Designing a minibinder for a Streptomyces MmpS family transport accessory protein

Target sequence: MRYEVTGTAESVSIAYSTWQDGDQSTSQVTARSLPWTKEVTAKGFMKGATLGVTLGESGGEVACSVIVDDQPPRRATASGAFATATCSGS

Starting binder sequence: SNEEIKILRLIVDGEEVIVIIKIGPGGADLIIIPPDRIQRTHVEGPDPAKELRENLRNHRQFLKQNLKNFPKSDQKVLRKNIKYYKAILQQ

Folding the sequences together gives this model.
């Protein structure tokens, strides 16, 4: 599966689901340029995959996308300082 | 289908917050206006009202799980956001 974050912002905080030994974990990164993408290999439990993006004090606009195989992307957008967008892979 | 607009006035930690919710065929918009900023969320789907409520639950869960990973200067504002989402979901 692939996570994508697009938009216009100086920096954003991103958290996304990863899998280790069948267990779901969360990784977090600060991205200082967009677009940001990450490919993740899911093992076992695919339900509940989550991508979250939070804008900082300088605000901006972001969109998140979760792309699972050939299915249409799941997408949401947010704008403004400290606004959050979240997307699920379902 | 008709466009529906709902305006809420919330008191969170002693501050007045205006919330505007717009539901229509193009999707759902949530606008949260605390005294010093404006936040907007947009979601789309076959049932935009349901998608917005689910998205707000996800927002709340995401921030609660990751709060300590944010800069300490941001955490105060993000805790307020958690309270806004909770209050909106209780409507």
């Amino acid at each position: 599966m692939r996570y994508e974050v697009t938009g216009t912002a100086e920096s954003v905080s991103i958290a996304y689901s990863t899998w280790q030994d069948g267990d779901q974990s969360t990784s977090q990164v600060t991205a200082r340029s967009l677009p940001w993408t990450k490919e993740v290999t899911a093992k076992g439990f695919m339900k509940g995959a989550t991508l979250g993006v939070t804008l900082g004090e300088s605000g901006g606009e972001v969109a998140c996308s979760v792309i699972v195989d050939d299915q249409p992307p799941r997408r949401a957008t947010a704008s403004g300082a400290f606004a959050t967008a979240t997307c699920s892979g379902s | 289908s008709n466009e529906e607009i709902k305006i809420l006035r919330l008191i969170v930690d002693g501050e007045e917050v205006i919330v505007i919710i717009k539901i229509g065929p193009g999707g759902a918009d949530l606008i949260i206006i605390p005294p010093d900023r404006i936040q907007r969320t947009h979601v789309e789907g076959p049932d935009p009202a349901k998608e917005l409520r689910e998205n707000l639950r996800n927002h709340r869960q995401f921030l609660k799980q990751n709060l300590k990973n944010f800069p300490k200067s941001d955490q105060k504002v993000l805790r307020k956001n958690i309270k806004y989402y909770k209050a909106i979901l209780q409507q």

All structures and binding outcomes described here are computed predictions, not laboratory measurements.

1. What happens when F62Y adds a hydroxyl to a ring on the binder's first helix? Prediction: The variant is expected to bind more strongly than the starting design. F62 rests against target A15, G52, T84 and T86. Tyrosine keeps those contacts and also packs against and hydrogen-bonds to target T54, so a ring with a polar tip seems to suit this threonine-lined patch. The variant becomes the parent sequence, on which further changes are made and judged until a superior one replaces it.

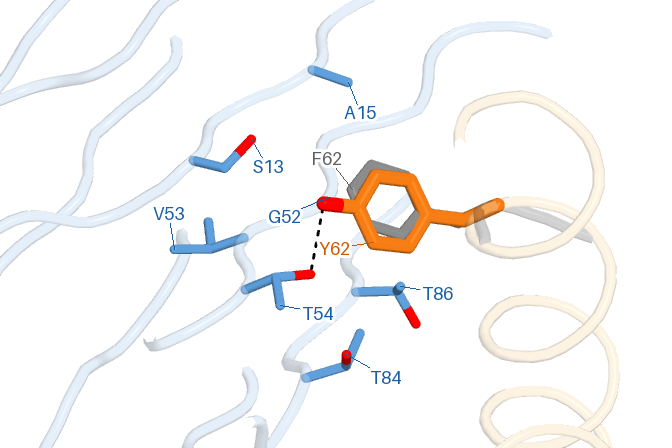
F62Y is shown with the old side chain in gray, the new one in orange, and target residues including A15, G52, T54, T84 and T86 in blue. Only one of the repeated predictions is pictured each time, with dashes for its possible hydrogen bonds; the discussion ignores those that don't recur across predictions.

2. Does D36E, which lengthens an acidic side chain in a binder loop, make a difference? Prediction: Predicted binding is greatly reduced, and the change is dropped. Neither residue has a lasting contact with the target. Elsewhere, binder E51 loses its salt bridge to target R74, and binder Y62 stops packing against target T54. The contacts do not explain how the loop change brings this about.

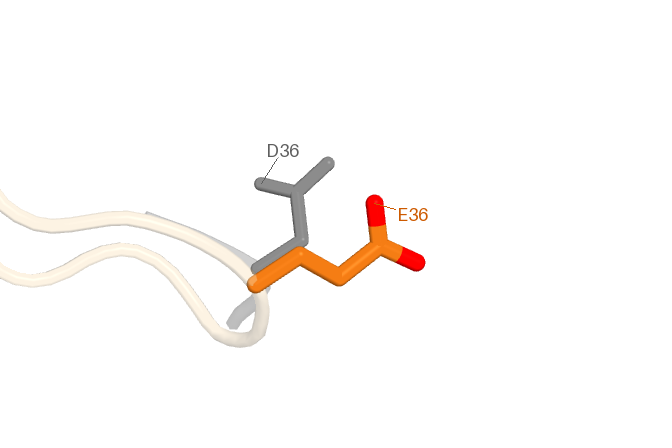
D36E is shown with no target residue near enough to draw.

3. What comes of pairing Q39I, on the binder's fourth strand, with V77I, on its second helix? Prediction: The variant is superior by the score, and both changes enter the parent sequence. Binder position 39 still lies against target A83, and position 77 against target F82, while binder Y62 gives up its packing with target T54. Isoleucine may fit these two nonpolar partners better, but neither change can be credited separately.

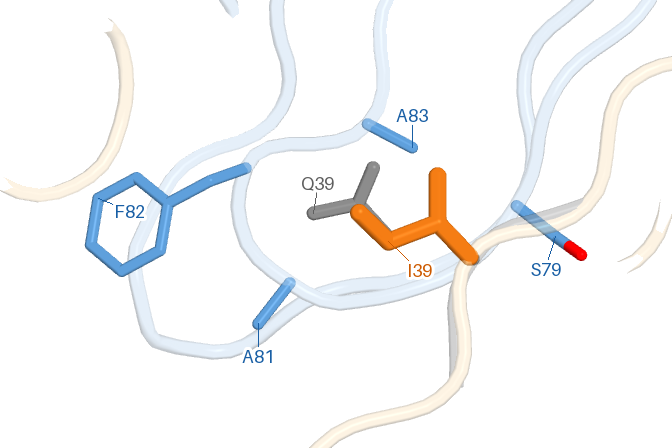
Q39I appears beside target S79, A81, F82 and A83.

4. How does the binder's first helix take Y62D together with L63S? Prediction: A much weaker binder is expected. Aspartate trades the ring's broad packing and its hydrogen bond to target T54 for a glancing contact with target T86. Serine loses leucine's light contact with target T54 and T84, and binder N55 loses a hydrogen bond to target T86. Removing the ring is a plausible cause, although L63S may contribute too.

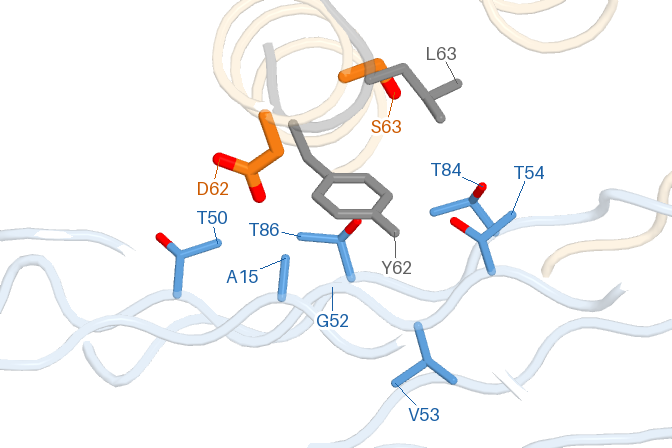
Y62D and L63S are shown with target residues including A15, G52, T54, T84 and T86.

5. What if N55Y places another aromatic ring on that helix? Prediction: This variant is far inferior by the score. N55 hydrogen-bonds to both the backbone and the side chain of target T86. Tyrosine instead packs against target A76 and T86 and bonds to the backbone of T84 and T86. Binder L63 settles against target T84, but binder Y62 loses its hydrogen bond to target T54. The bulkier residue may shift the helix away from a better fit.

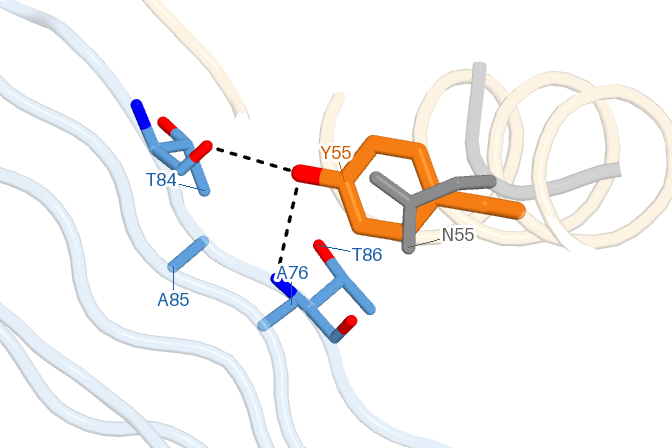
N55Y is shown near target A76, T84, A85 and T86.

6. How does R40N, on the binder's fourth strand, compare with the parent sequence? Prediction: Predicted binding is reduced. The hydrogen bond between this residue's backbone and that of target S79 survives, and asparagine adds another bond to S79. The contacts leave the decline unexplained, but they show that an added hydrogen bond need not improve a design.

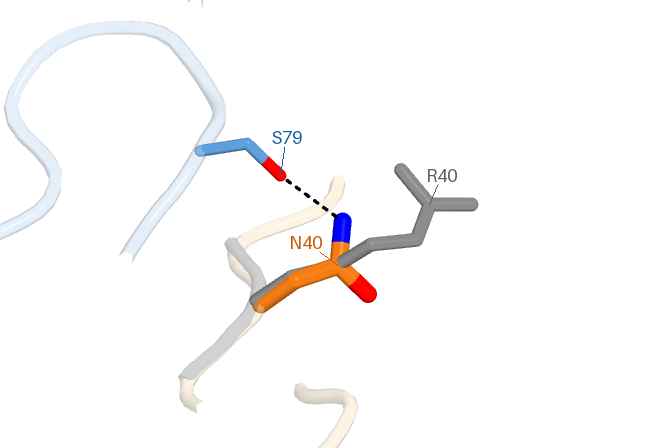
R40N appears next to target S79.

7. What does one extra methylene do in N66Q, on the binder's first helix? Prediction: Predicted binding is improved, and Q66 joins the parent sequence. Asparagine only grazes target A15 and T26, whereas glutamine packs against A15. The neighboring binder residue Q65 also gains a hydrogen bond to target T26. The longer reach probably helps seat this part of the helix on the target's strands.

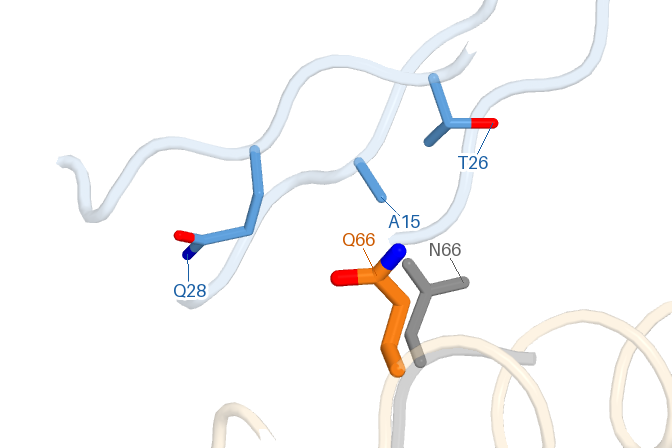
N66Q is shown with target A15, T26 and Q28.

8. What follows when L78Y puts a ring on the binder's second helix? Prediction: The variant is expected to be a weaker binder. In the parent sequence, leucine makes only light contact with target T54 and F82. Tyrosine packs against both and hydrogen-bonds to the backbone of target L55. These gains do not account for the outcome, though fitting in a larger side chain may carry a cost of its own.

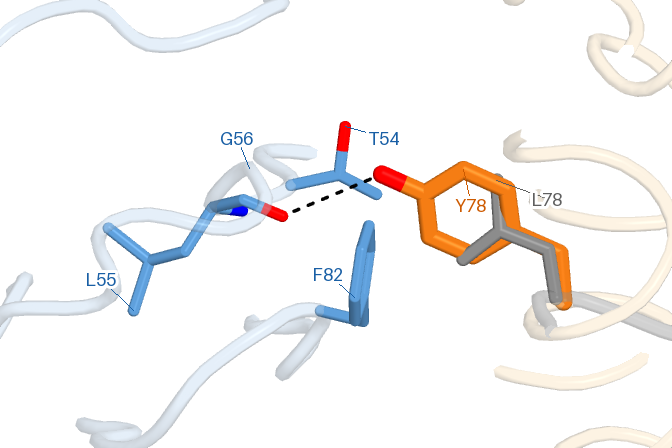
L78Y is shown among target T54, L55, G56 and F82.

9. And what of I77P, one residue earlier in the binder? Prediction: It is inferior by the score. Proline lies against target F82, as isoleucine does, but binder Q65 loses its hydrogen bond to target T26. Proline lacks the backbone NH used in helical hydrogen bonding, so it may distort the second helix even while keeping the local contact.

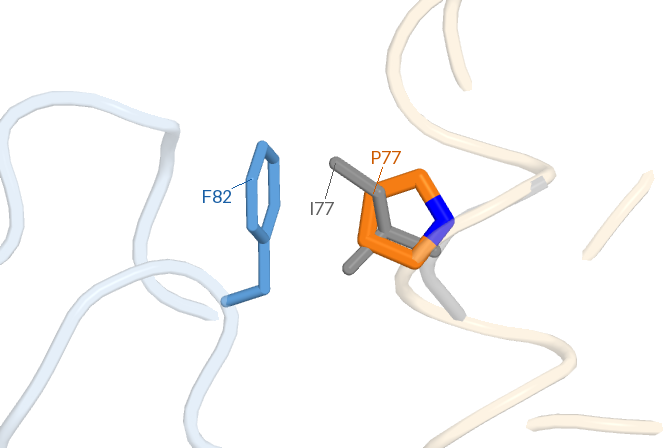
I77P appears beside target F82.

10. How does the binder fare with N55K on its first helix and F70G in a loop? Prediction: Predicted binding is sharply reduced. Of asparagine's hydrogen bonds with target T86, lysine retains only a link to the backbone. Glycine gives up the packing of F70 against target S13 and T54 and merely brushes target Q28. Binder Q66 leaves target A15 to bond with S13 and T54, and binder Y62 gains a bond to the backbone of target S13. Either change could be responsible, since each removes contacts.

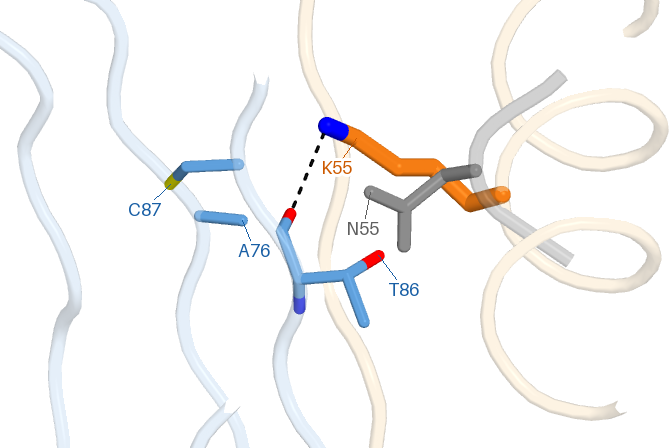
N55K is shown near target A76, T86 and C87.

11. What about N55Q on the binder's first helix, combined with D74F on its second? Prediction: The pair is expected to give a far weaker binder. Glutamine packs against and hydrogen-bonds to target T86, but the bond from the binder's own backbone at position 55 disappears. Phenylalanine keeps aspartate's contact with target F82 and adds target G56, while binder Y62 loses a bond to the backbone of target T54. Added bulk may unsettle the fit, though the two effects cannot be separated.

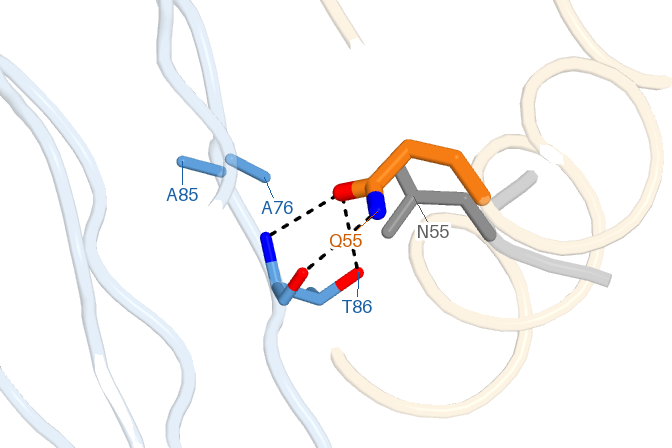
N55Q appears with target A76, A85 and T86.

12. Does it matter where a side chain branches, as in I77L on the binder's second helix? Prediction: The leucine variant is inferior by the score. Both isomers rest against target F82, yet with leucine, binder Y62 no longer bonds to the backbone of target T54. Because the two are similarly hydrophobic, shape is the likelier reason for the difference.

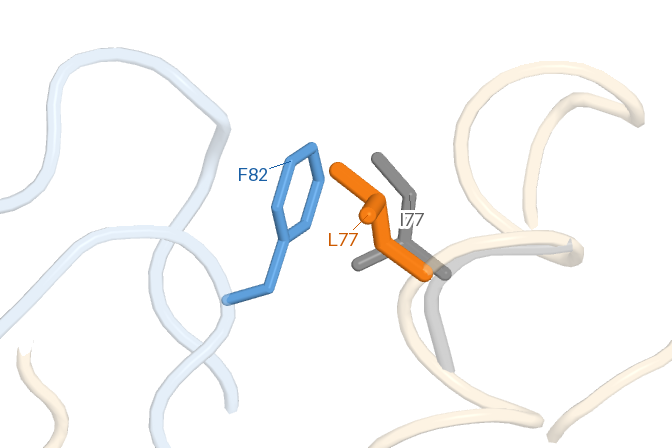
I77L is shown next to target F82.

13. What happens if Y62F now restores the original ring on the binder's first helix? Prediction: Predicted binding is reduced. Phenylalanine still covers target A15, G52, T84 and T86. It lacks the packing against target V53 and the hydrogen bonds to the side chain and backbone of target T54 that tyrosine has in the parent sequence. Together with the first variant, this suggests that the hydroxyl helps to position the ring.

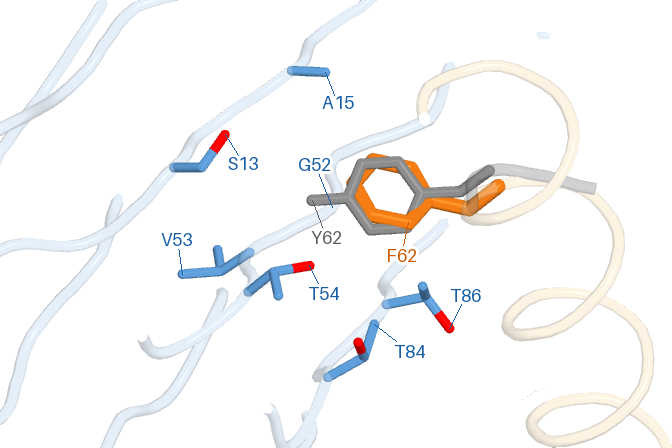
Y62F is shown with target residues including A15, G52, V53, T54, T84 and T86.

14. What is the effect of L63H, next along the same binder helix? Prediction: A much weaker binder is expected. Leucine skims target T54 and T84, whereas histidine hydrogen-bonds to T84. Meanwhile, binder Y62 loses its packing with target V53 and its bond to the backbone of target T54, and binder Q65 loses its bond to target T26. The polar ring appears to gain its contact at its neighbors' expense.

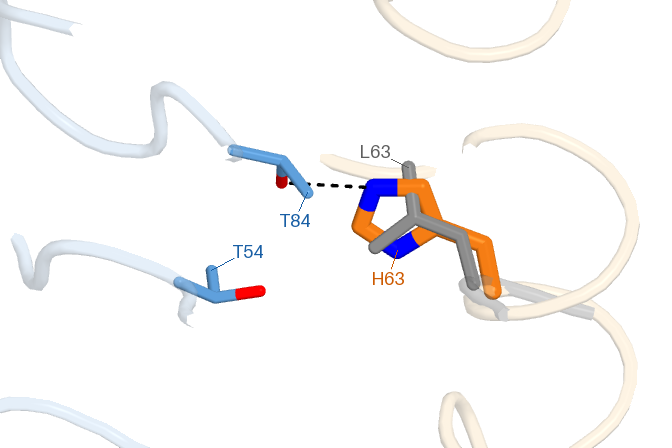
L63H appears beside target T54 and T84.

15. How does the binder's second helix respond to the charge introduced by L78D? Prediction: The variant is far inferior by the score. Leucine's faint contacts with target T54 and F82 vanish. Binder Y62 loses its bond to the backbone of target T54, binder Q66 leaves target A15, and binder F70 exchanges target S13 for Q28, while binder N58 comes to rest against target T86. As tyrosine is also inferior here, a medium-sized nonpolar residue may be what holds the helices in place.

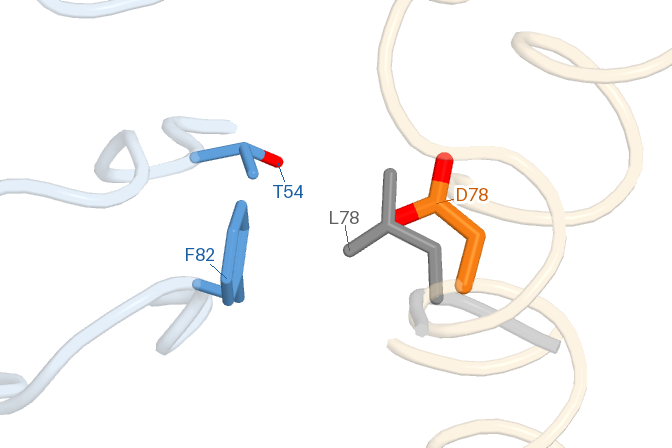
L78D is shown with target T54 and F82.

16. What results from making both I39R and E44P in the binder's fourth strand? Prediction: Predicted binding is greatly reduced. Arginine keeps the contact with target A83 and adds a hydrogen bond to the backbone of target A81. Proline packs against target R75, which glutamate hardly reaches. These contacts offer no explanation. Proline might strain the strand, or arginine might suit the nonpolar contact poorly, but neither is tested alone.

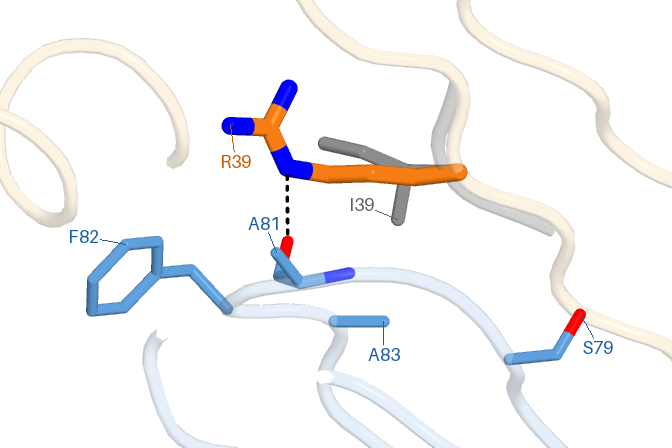
I39R appears near target S79, A81, F82 and A83.

17. What if Y85S shrinks a side chain on the binder's second helix? Prediction: This variant is expected to bind far more weakly. Tyrosine has only marginal contact with target T84, and serine has no persistent contact. Binder H59 loses its hydrogen bonds to target T86 and the T84 backbone, along with its packing against target A85, although binder Y62 gains a bond to the backbone of target G52. Y85 may therefore support the interface indirectly, by keeping H59 in position.

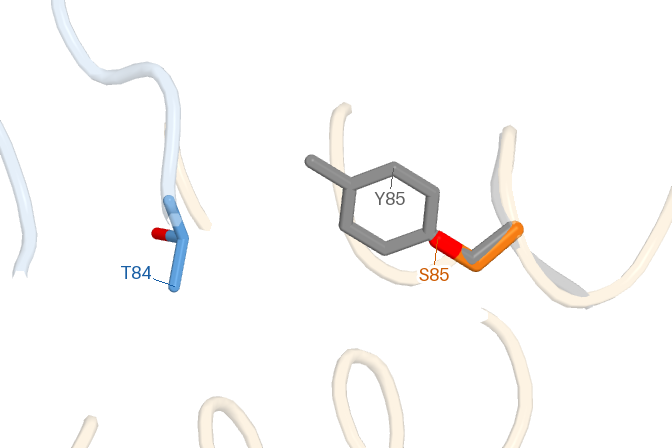
Y85S is shown beside target T84.

18. Where does D74M lead, replacing an acid with a nonpolar side chain on the binder's second helix? Prediction: By the score, it is far inferior to the parent sequence. Both residues lie against target F82. Binder N69 gains packing and a hydrogen bond with target Q28, and binder L78 packs against target T54. However, binder Y62 loses its packing with target V53 and its hydrogen bonds to target T54, and those losses may outweigh the gains.

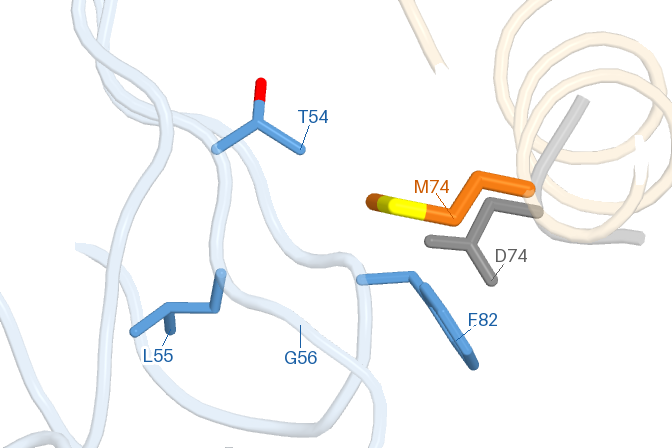
D74M is shown among target T54, L55, G56 and F82.

The best design overall is variant 7, which carries F62Y, Q39I, V77I and N66Q. It is far superior to the starting design by the score, and its interface is predicted with confidence.

Final binder sequence: SNEEIKILRLIVDGEEVIVIIKIGPGGADLIIIPPDRIIRTHVEGPDPAKELRENLRNHRQYLKQQLKNFPKSDQKILRKNIKYYKAILQQ

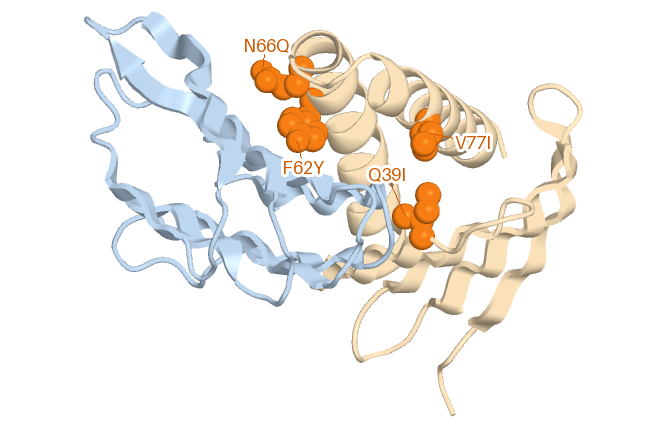
The whole final complex shows the target in pale blue and the binder in pale orange, with orange spheres for the side chains that differ from the start.

What, then, does this target want from a binder? On the binder's first helix, the predictions favor tyrosine at 62, covering target A15, G52, V53, T84 and T86 while hydrogen-bonding to T54. They favor a compact asparagine at 55 for bonds with target T86, and glutamine at 66 to reach target A15. In the modelled interface, binder H59 also engages target T84 through T86, binder Q65 bonds to target T26, binder E51 pairs with target R74, and binder F70 lies over target S13 and T54.

The binder's fourth strand pairs through the backbones of R40 and H42 with target S79 and T77, with arginine preferred to asparagine at 40. Isoleucines at binder positions 39 and 77, favored as a pair, meet target A83 and F82. Binder D74 also rests against target F82, and binder N81 bonds to that residue's backbone.

The predictions favor keeping binder D36, L63, L78 and Y85, even though they have little or no contact with the target. They disfavor larger residues at binder position 55, nonpolar replacements for D74, and proline in the second helix or fourth strand, though some of this evidence comes from paired changes. Above all, they favor preserving the hydrogen bonds of binder N55, H59 and Y62 over gaining new contacts that disturb them.